The target is a ferritin-like domain-containing protein from Gemmatimonadota, possibly just one domain of the full protein. The site is a helical surface rich in arginines, with some acidic side chains alongside, and the binder is a 117-residue nanobody.

Target sequence: MTEMKELLKHELGDLLYAERRFLTATRKMSREVEDEMVKDRLERHVKETEGQIERLERAFSAIGEKAKGEKCEAAIGLRDEHDSFKSEENPSKPILEAFDLGSGLRMEHYEIAGYRSAIAIAKVLGEEECVTILRESLAEEEDMANFLEKNAHKVLKRVMQKIEG

Starting nanobody: QVQLVESGGGLVQAGGSLRLSCAASGIDLIDTDMAWYRQDPGKQRALVARITLISKLDYDDSVKGRFTISRDNAKNTVHLQMNSLKPEDTAVYYCNAYDFWYDREYWGQGTQVTVSS

This is the structural model for those sequences.
């Protein structure tokens, strides 16, 4: 690979692959989390992620390419960490909830970095419509990450109370 | 274990209607692309209708306006409403799911649709 446009196409494909898996991950987390505020935000984020998948398809069209997922090993790794934790550690429901907060933060920051990288490449290429589309998704991911970080202490304290009685 | 089970096929007169159903177990269909394919005698399977992970609809041109794919998340089923049936709609219809979490494709066993003139 020797062309920057092919790199942009590859990065959009990685994001598309990841988003399709993270949509499922977010739904699973919303079912595993018991804190109602976090659950409600995760359910809203499911809708945001559906929109992000659609926006990625539009981003491909904006650069004159057919949408195609590129296998994302990071998304697979995050899936495998979640499944392995559940099967190997047999966590209680409160502990699984605490684990999911951390897993969710990792997923959001992976996507933030991915969107920022793709935007930077698209800017250099002069793909302004692609940049505009991706910025909308980046803002949603940044808001979700901020929500999780801002609320982590409060939720983890509730988890501790469930454990201690 | 994932299973897709089709029902609703059969014999119908031209101009009639059928409703195909596909019930899933072992997988949540909301997290998948769902599709109906058809197979004519001696031919390969062809896409009839798809409802994607983000609920986008895609239809083969020959069935647009006559067939409707829908998903019932509460019942974990996908349906194909087939109206204004023609003899050329005669085929075996297959339910198909693609699970993005495990990167796996699943097929039902198929249900025969026969449209008589």
């Amino acid at each position: 690979m020797t062309e920057m446009k092919e790199l942009l196409k590859h990065e959009l494909g990685d994001l598309l692959y990841a988003e399709r898996r993270f949509l499922t991950a977010t739904r699973k987390m919303s079912r595993e989390v018991e804190d109602e505020m976090v659950k409600d935000r995760l359910e809203r984020h499911v809708k945001e992620t559906e929109g992000q998948i659609e926006r990625l398809e539009r981003a491909f069209s904006a650069i004159g390419e057919k949408a195609k997922g590129e296998k994302c090993e990071a998304a697979i790794g995050l899936r495998d960490e979640h499944d392995s934790f559940k099967s190997e550690e047999n966590p209680s429901k409160p502990i699984l909830e605490a684990f999911d907060l951390g897993s969710g933060l990792r997923m959001e920051h992976y996507e933030i970095a991915g969107y920022r990288s793709a935007i930077a490449i698209a800017k250099v290429l002069g793909e302004e419509e692609c940049v505009t589309i991706l910025r909308e998704s980046l803002a949603e991911e940044e808001d979700m990450a901020n929500f999780l970080e801002k609320n982590a202490h409060k939720v983890l304290k509730r988890v501790m109370q469930k454990i201690e009685g | 274990q994932v299973q897709l089970v089709e029902s609703g096929g059969g014999l119908v007169q031209a101009g009639g209607s059928l409703r195909l159903s596909c019930a899933a177990s072992g997988i949540d269909l909301i997290d998948t692309d769902m599709a109906w394919y058809r197979q004519d005698p001696g031919k390969q399977r062809a896409l009839v209708a798809r409802i994607t992970l983000i609920s986008k609809l895609d239809y083969d041109d020959s069935v647009k306006g006559r067939f409707t794919i829908s998903r019932d998340n509460a019942k974990n089923t996908v349906h194909l409403q087939m109206n204004s049936l023609k003899p050329e709609d005669t085929a075996v219809y297959y339910c198909n799911a693609y699970d993005f979490w495990y990167d796996r494709e699943y097929w039902g066993q198929g249900t025969q649709v026969t449209v008589s003139s």

All structures and changes in binding described here come from computation, and none has been measured. Numbering runs sequentially along each chain, without an antibody scheme. Mutated residues always belong to the nanobody, and the residues they contact belong to the target. Each round is built on, and compared with, the best design so far, which I call the working design.

Round 1 combines I30V, I54S and D103T. I30 in CDR1 rests on R27 and hydrogen-bonds to its backbone or through its own, I54 in CDR2 packs against E50, I53 and E54, and D103 in CDR3 has a hydrogen bond to Y17 and a salt bridge to R21. Predicted affinity decreases sharply, and the starting design stays. No reliable pose emerges, though giving up hydrophobic surface and a charge pair together is a plausible cause.

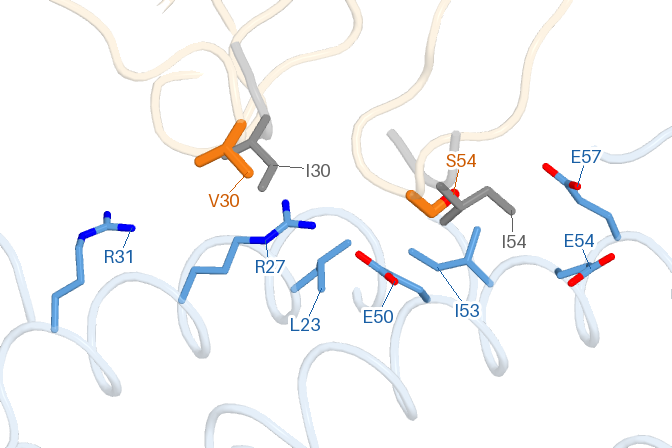
I54S and I30V near target R27, E50, I53 and E54, with old side chains in gray, new ones in orange and target residues in blue. Only one of the repeated predictions is pictured each time, with dashes for its possible hydrogen bonds; only those that persist from model to model count as bonds in the text.

Round 2 tries F100D and W101Y in CDR3. F100 lies against R20 and R21, while W101 covers T24, A25, K28 and R79. The pair is predicted to be harmless, but with no gain it is not kept. Y101 preserves the tryptophan's contacts, and D100 forms salt bridges with both R20 and R21. The binder's D33 also pairs with R20, while I30 loses its hydrogen bond, so gains and losses may cancel.

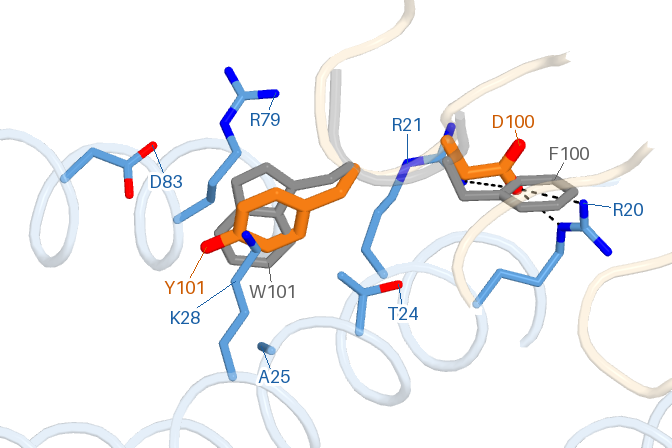
W101Y and F100D with target R20, R21, T24, K28 and R79.

Round 3 pairs F100D, again replacing the ring on R20 and R21, with Y102A, at a tyrosine that only grazes R79 and D83. This design is far inferior by the score and is dropped. It has no dependable pose. Since D100 was tolerated beside Y101, suspicion falls on Y102A, which perhaps removes support for the loop.

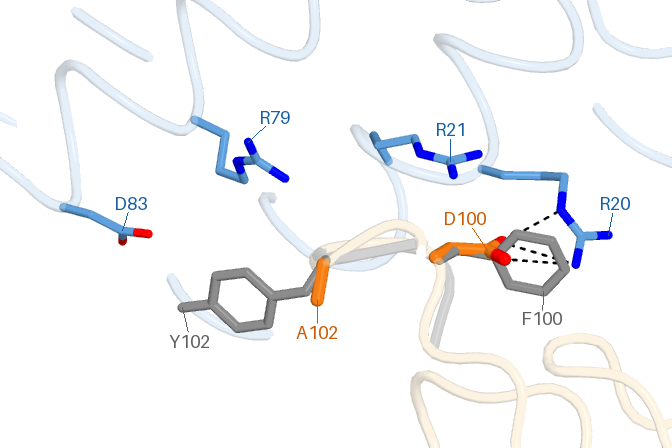
F100D and Y102A with target R20, R21, R79 and D83.

Round 4 brings D31N and F100Y. D31 in CDR1 touches T24 and forms a salt bridge with R27, and F100 sits on R20 and R21. Predicted affinity increases, and both mutations enter the working design. N31 keeps T24 but gives up the salt bridge, and Y100 packs as phenylalanine did. The binder's Y98 gains a hydrogen bond to R21, while D103 loses the one to Y17. The new bond may help, but neither mutation can be credited alone.

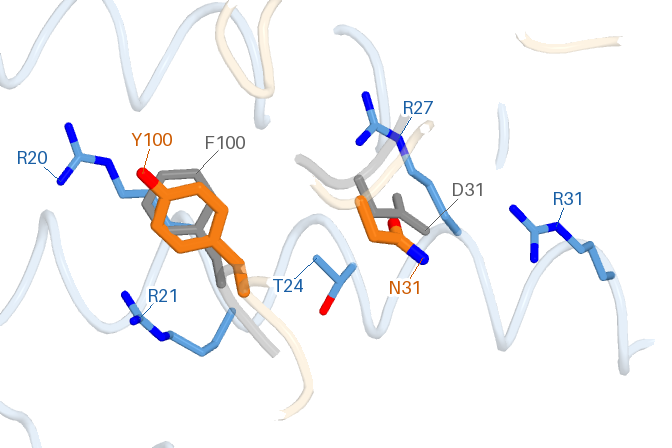
F100Y and D31N with target R20, R21, T24 and R27.

Round 5 makes D28E, M34S and D58E. D28 in CDR1 forms a salt bridge with the target's R31, whereas M34 and D58 have no lasting contact. The set is predicted to be helpful, and all three are carried forward. E28 keeps the bridge and the other two still make no steady contact, so their own contacts do not explain the gain. In this model, the binder's N31 also hydrogen-bonds to R27, and D103 pairs with R79 as well as R21.

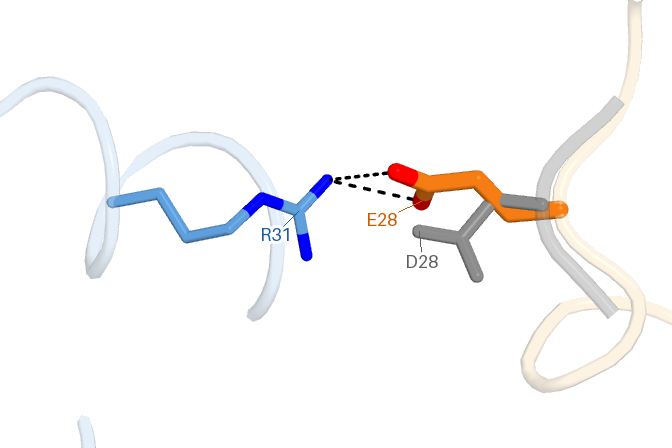
D28E beside target R31.

Round 6 tests the reversions E28D and N31D, where E28 pairs with the target's R31 and N31 contacts T24 and R27. Predicted affinity decreases, so E28 and N31 stay. D31 regains its salt bridge to R27, but D28 loses steady contact and Y98 loses its bond to R21. An acid facing an arginine is evidently no guarantee of a gain.

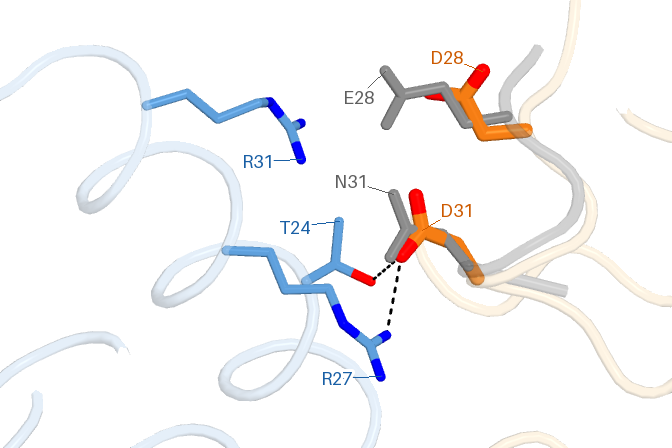
N31D and E28D with target T24, R27 and R31.

In round 7, the mutations are L53F and D103H. L53 in CDR2 packs against R20 and L23, and D103 bridges R21 and R79. They are predicted to be very harmful and are discarded. F53 reaches the target's I53 and adds a backbone hydrogen bond to R27, and H103 contacts Y17 and R21. However, the salt bridges at 103 are gone, and Y98 and Y100 both lose interactions with R21, which probably outweighs the extra packing.

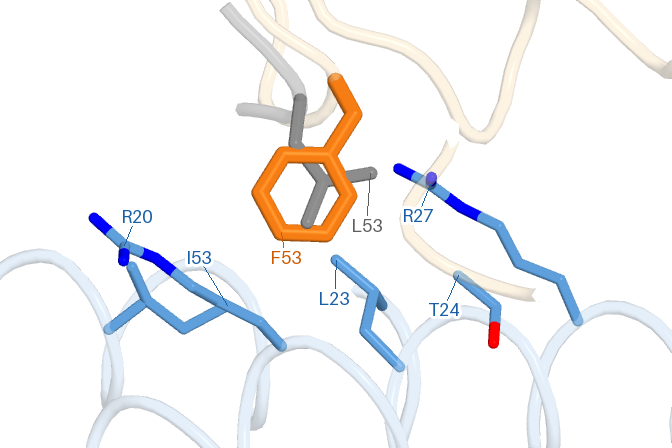
L53F among target R20, L23, R27 and I53.

Round 8 introduces L53D and Y100S, replacing the leucine on R20 and L23 and the ring on R20 and R21. A large decrease in predicted affinity leaves the working design unchanged. D53 forms a salt bridge with R20 and a backbone bond to R27, but both positions lose their packing, and D103 lets go of R79. Arginine has a greasy stem and a flat tip, and covering these may be worth more here than matching the charge.

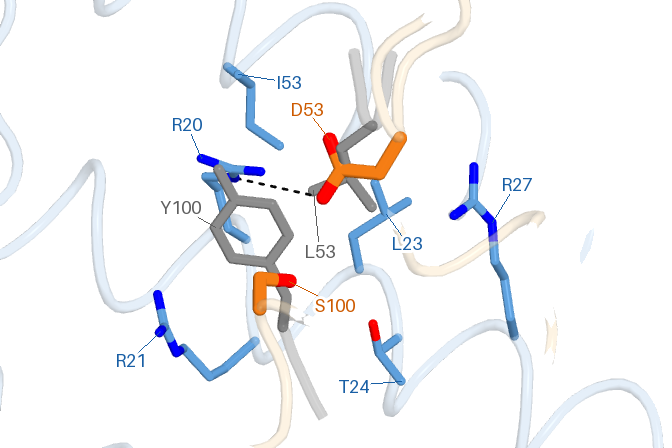
L53D and Y100S with target R20, R21, L23 and R27.

Round 9 tries N31Y and D103Y, at the amide touching T24 and R27 and the acid between R21 and R79. The result is inferior by the score and is not kept. Y31 spreads over T24, R27 and K28 and bonds to the target's R31, while Y103 packs on Y17 and R21. As in round 7, the likely cost is the lost salt bridges and the disturbance of Y98 and Y100 at R21.

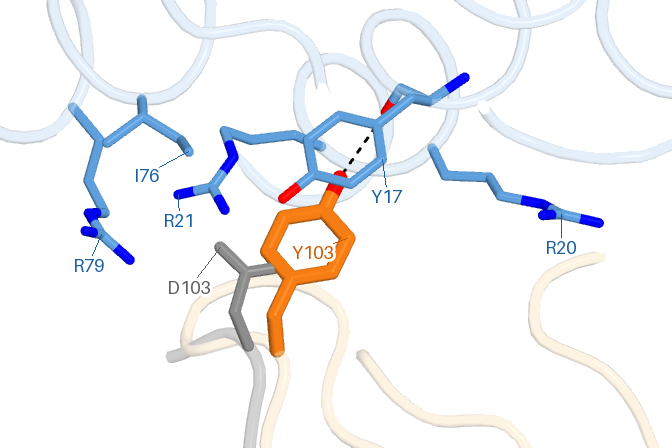
D103Y with target Y17, R21 and R79.

Round 10 combines N31V with Y102H. N31 contacts T24 and R27, and Y102 just brushes R79. Predicted affinity decreases steeply, and neither is adopted. V31 keeps T24 but cannot supply the side-chain hydrogen bond to R27, and H102 remains peripheral. That seems too little to explain the drop, although it echoes round 3 in suggesting a structural role for Y102.

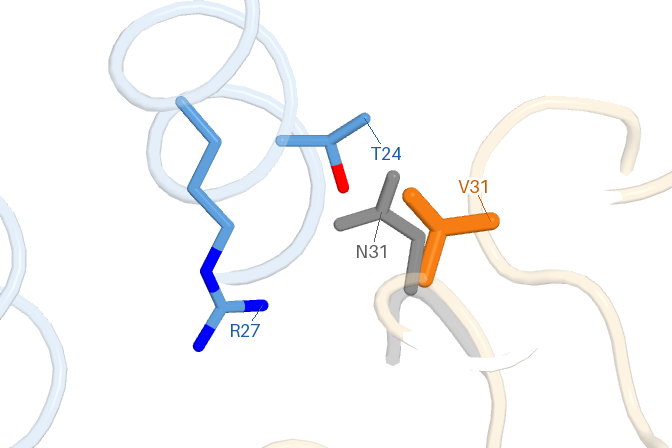
N31V with target T24 and R27.

Round 11 changes CDR3 with Y98D and Y100R. Y98 hydrogen-bonds to R21, and Y100 lies on R20 and R21. The pair is predicted to be harmful and is set aside. D98 makes no steady contact, and R100 puts a positive charge near R20, where repulsion is likely. Further along the loop, W101 loses D83 and D103 loses R79.

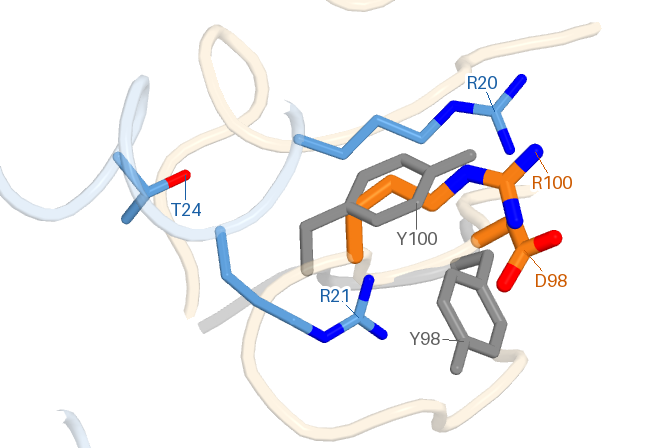
Y100R and Y98D with target R20, R21 and T24.

Round 12 makes N31L, Y98I and Y100W, replacing the residue on T24 and R27 and both tyrosines at R21. The variant is far inferior by the score, so the working design stands. L31 packs on T24 and R27 without a hydrogen bond, I98 loses contact, and W100 packs only on R20, though it has a backbone bond to R21. I30 also stops packing on R27. Extra hydrophobic bulk seems a poor substitute for the earlier fit.

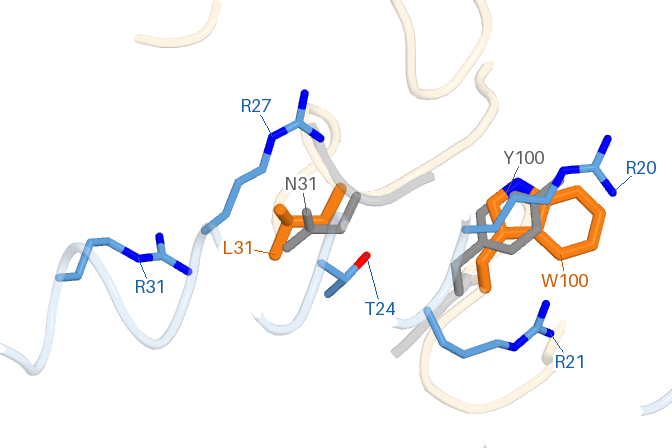
Y100W and N31L with target R20, R21, T24 and R27.

Round 13 involves I54Y, Y98D and D103F. I54 sits against E50, I53 and E54, Y98 bonds to R21, and D103 pairs with R21 and R79. These are predicted to be strongly harmful and are dropped. No trustworthy pose is found, so the cause is uncertain, but removing two polar partners of R21 is a reasonable suspect.

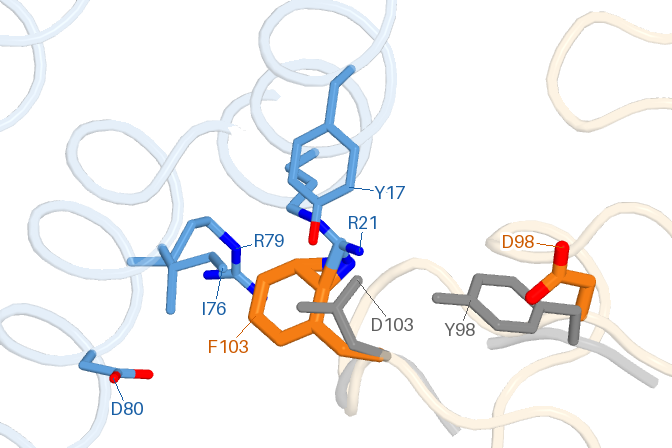
D103F and Y98D with target Y17, R21 and R79.

Round 14 tries Y100F and W101Y. Y100 covers R20 and R21, while W101 packs on T24, A25, K28, R79 and D83 and hydrogen-bonds to the last two. Predicted affinity increases, and this becomes the working design. F100 keeps the same packing, so the hydroxyl appears dispensable. Y101 retains everything except A25. The smaller rings may simply sit more comfortably, since no new contact accounts for the gain.

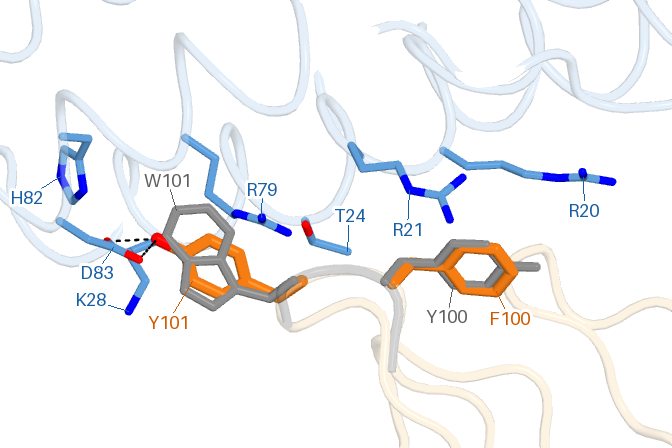
W101Y and Y100F with target R20, R21, T24, K28, R79 and D83.

Round 15 applies I30Y, N31Q and L53W. I30 and N31 both contact R27, N31 also touches T24, and L53 lies on R20 and L23. Predicted affinity decreases greatly, and none is kept. The complex cannot be modelled with confidence. All three side chains grow, so crowding is a possible explanation.

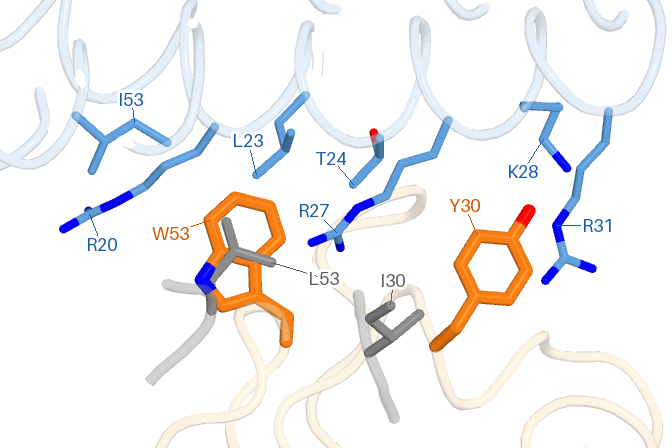
L53W and I30Y with target R20, L23, T24 and R27.

Round 16 combines I30D, F100S and Y101N. I30 packs on R27, F100 on R20 and R21, and Y101 on T24, K28, R79 and D83. The set is predicted to be very harmful and is rejected. Backbone hydrogen bonds survive and N101 bonds to T24, but these positions no longer pack on R27, R21, T24, K28 or D83, and D103 loses R79. Small polar side chains probably leave too much of the surface uncovered.

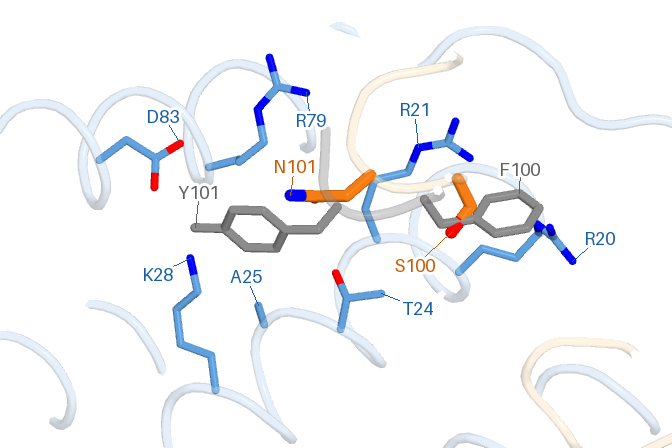
Y101N and F100S with target R20, R21, T24, K28, R79 and D83.

The best design overall is the one from round 14, which carries D28E, D31N, M34S, D58E and W101Y, with position 100 back at phenylalanine. It is far superior to the start by the score, and its interface is predicted with confidence.

Final nanobody: QVQLVESGGGLVQAGGSLRLSCAASGIELINTDSAWYRQDPGKQRALVARITLISKLEYDDSVKGRFTISRDNAKNTVHLQMNSLKPEDTAVYYCNAYDFYYDREYWGQGTQVTVSS

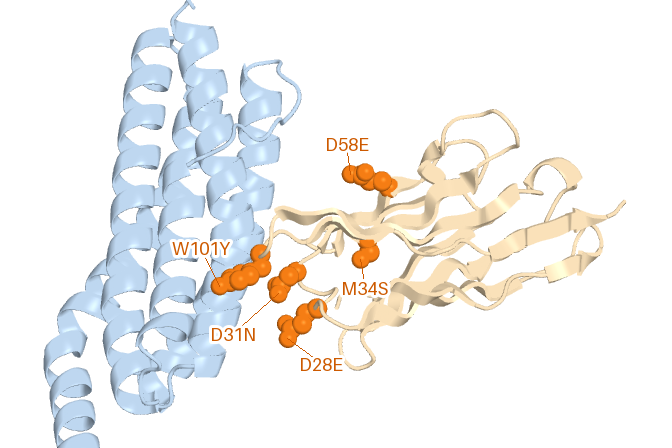
The final complex, with the target in pale blue, the nanobody in pale orange and side chains that differ from the start as orange spheres.

Because every round changes several residues, the preferences at single positions are inferences. In CDR3, the predictions favor phenylalanine or tyrosine at 100 over the target's R20 and R21, tyrosine or tryptophan at 101 across T24, K28, R79 and D83, and aspartate at 103 for R21 and R79. In CDR1 they favor isoleucine at 30 and asparagine at 31 against R27 and T24. In CDR2 they favor leucine at 53 on R20 and L23 and isoleucine at 54 on E50, I53 and E54, with the binder's K56, never varied, pairing with E57. E28 is retained, but its salt bridge is not among the final model's main contacts.

The predictions argue against a positive charge near R20, removing the acid at 103, enlarging the side chains at 30, 31, 53 and 54, and replacing Y98 or Y102 even though they touch little. They also discourage trading packing for charge just because the site is basic: aspartate at 100 at best breaks even, and the favored design covers the arginines with medium-sized hydrophobic and aromatic side chains.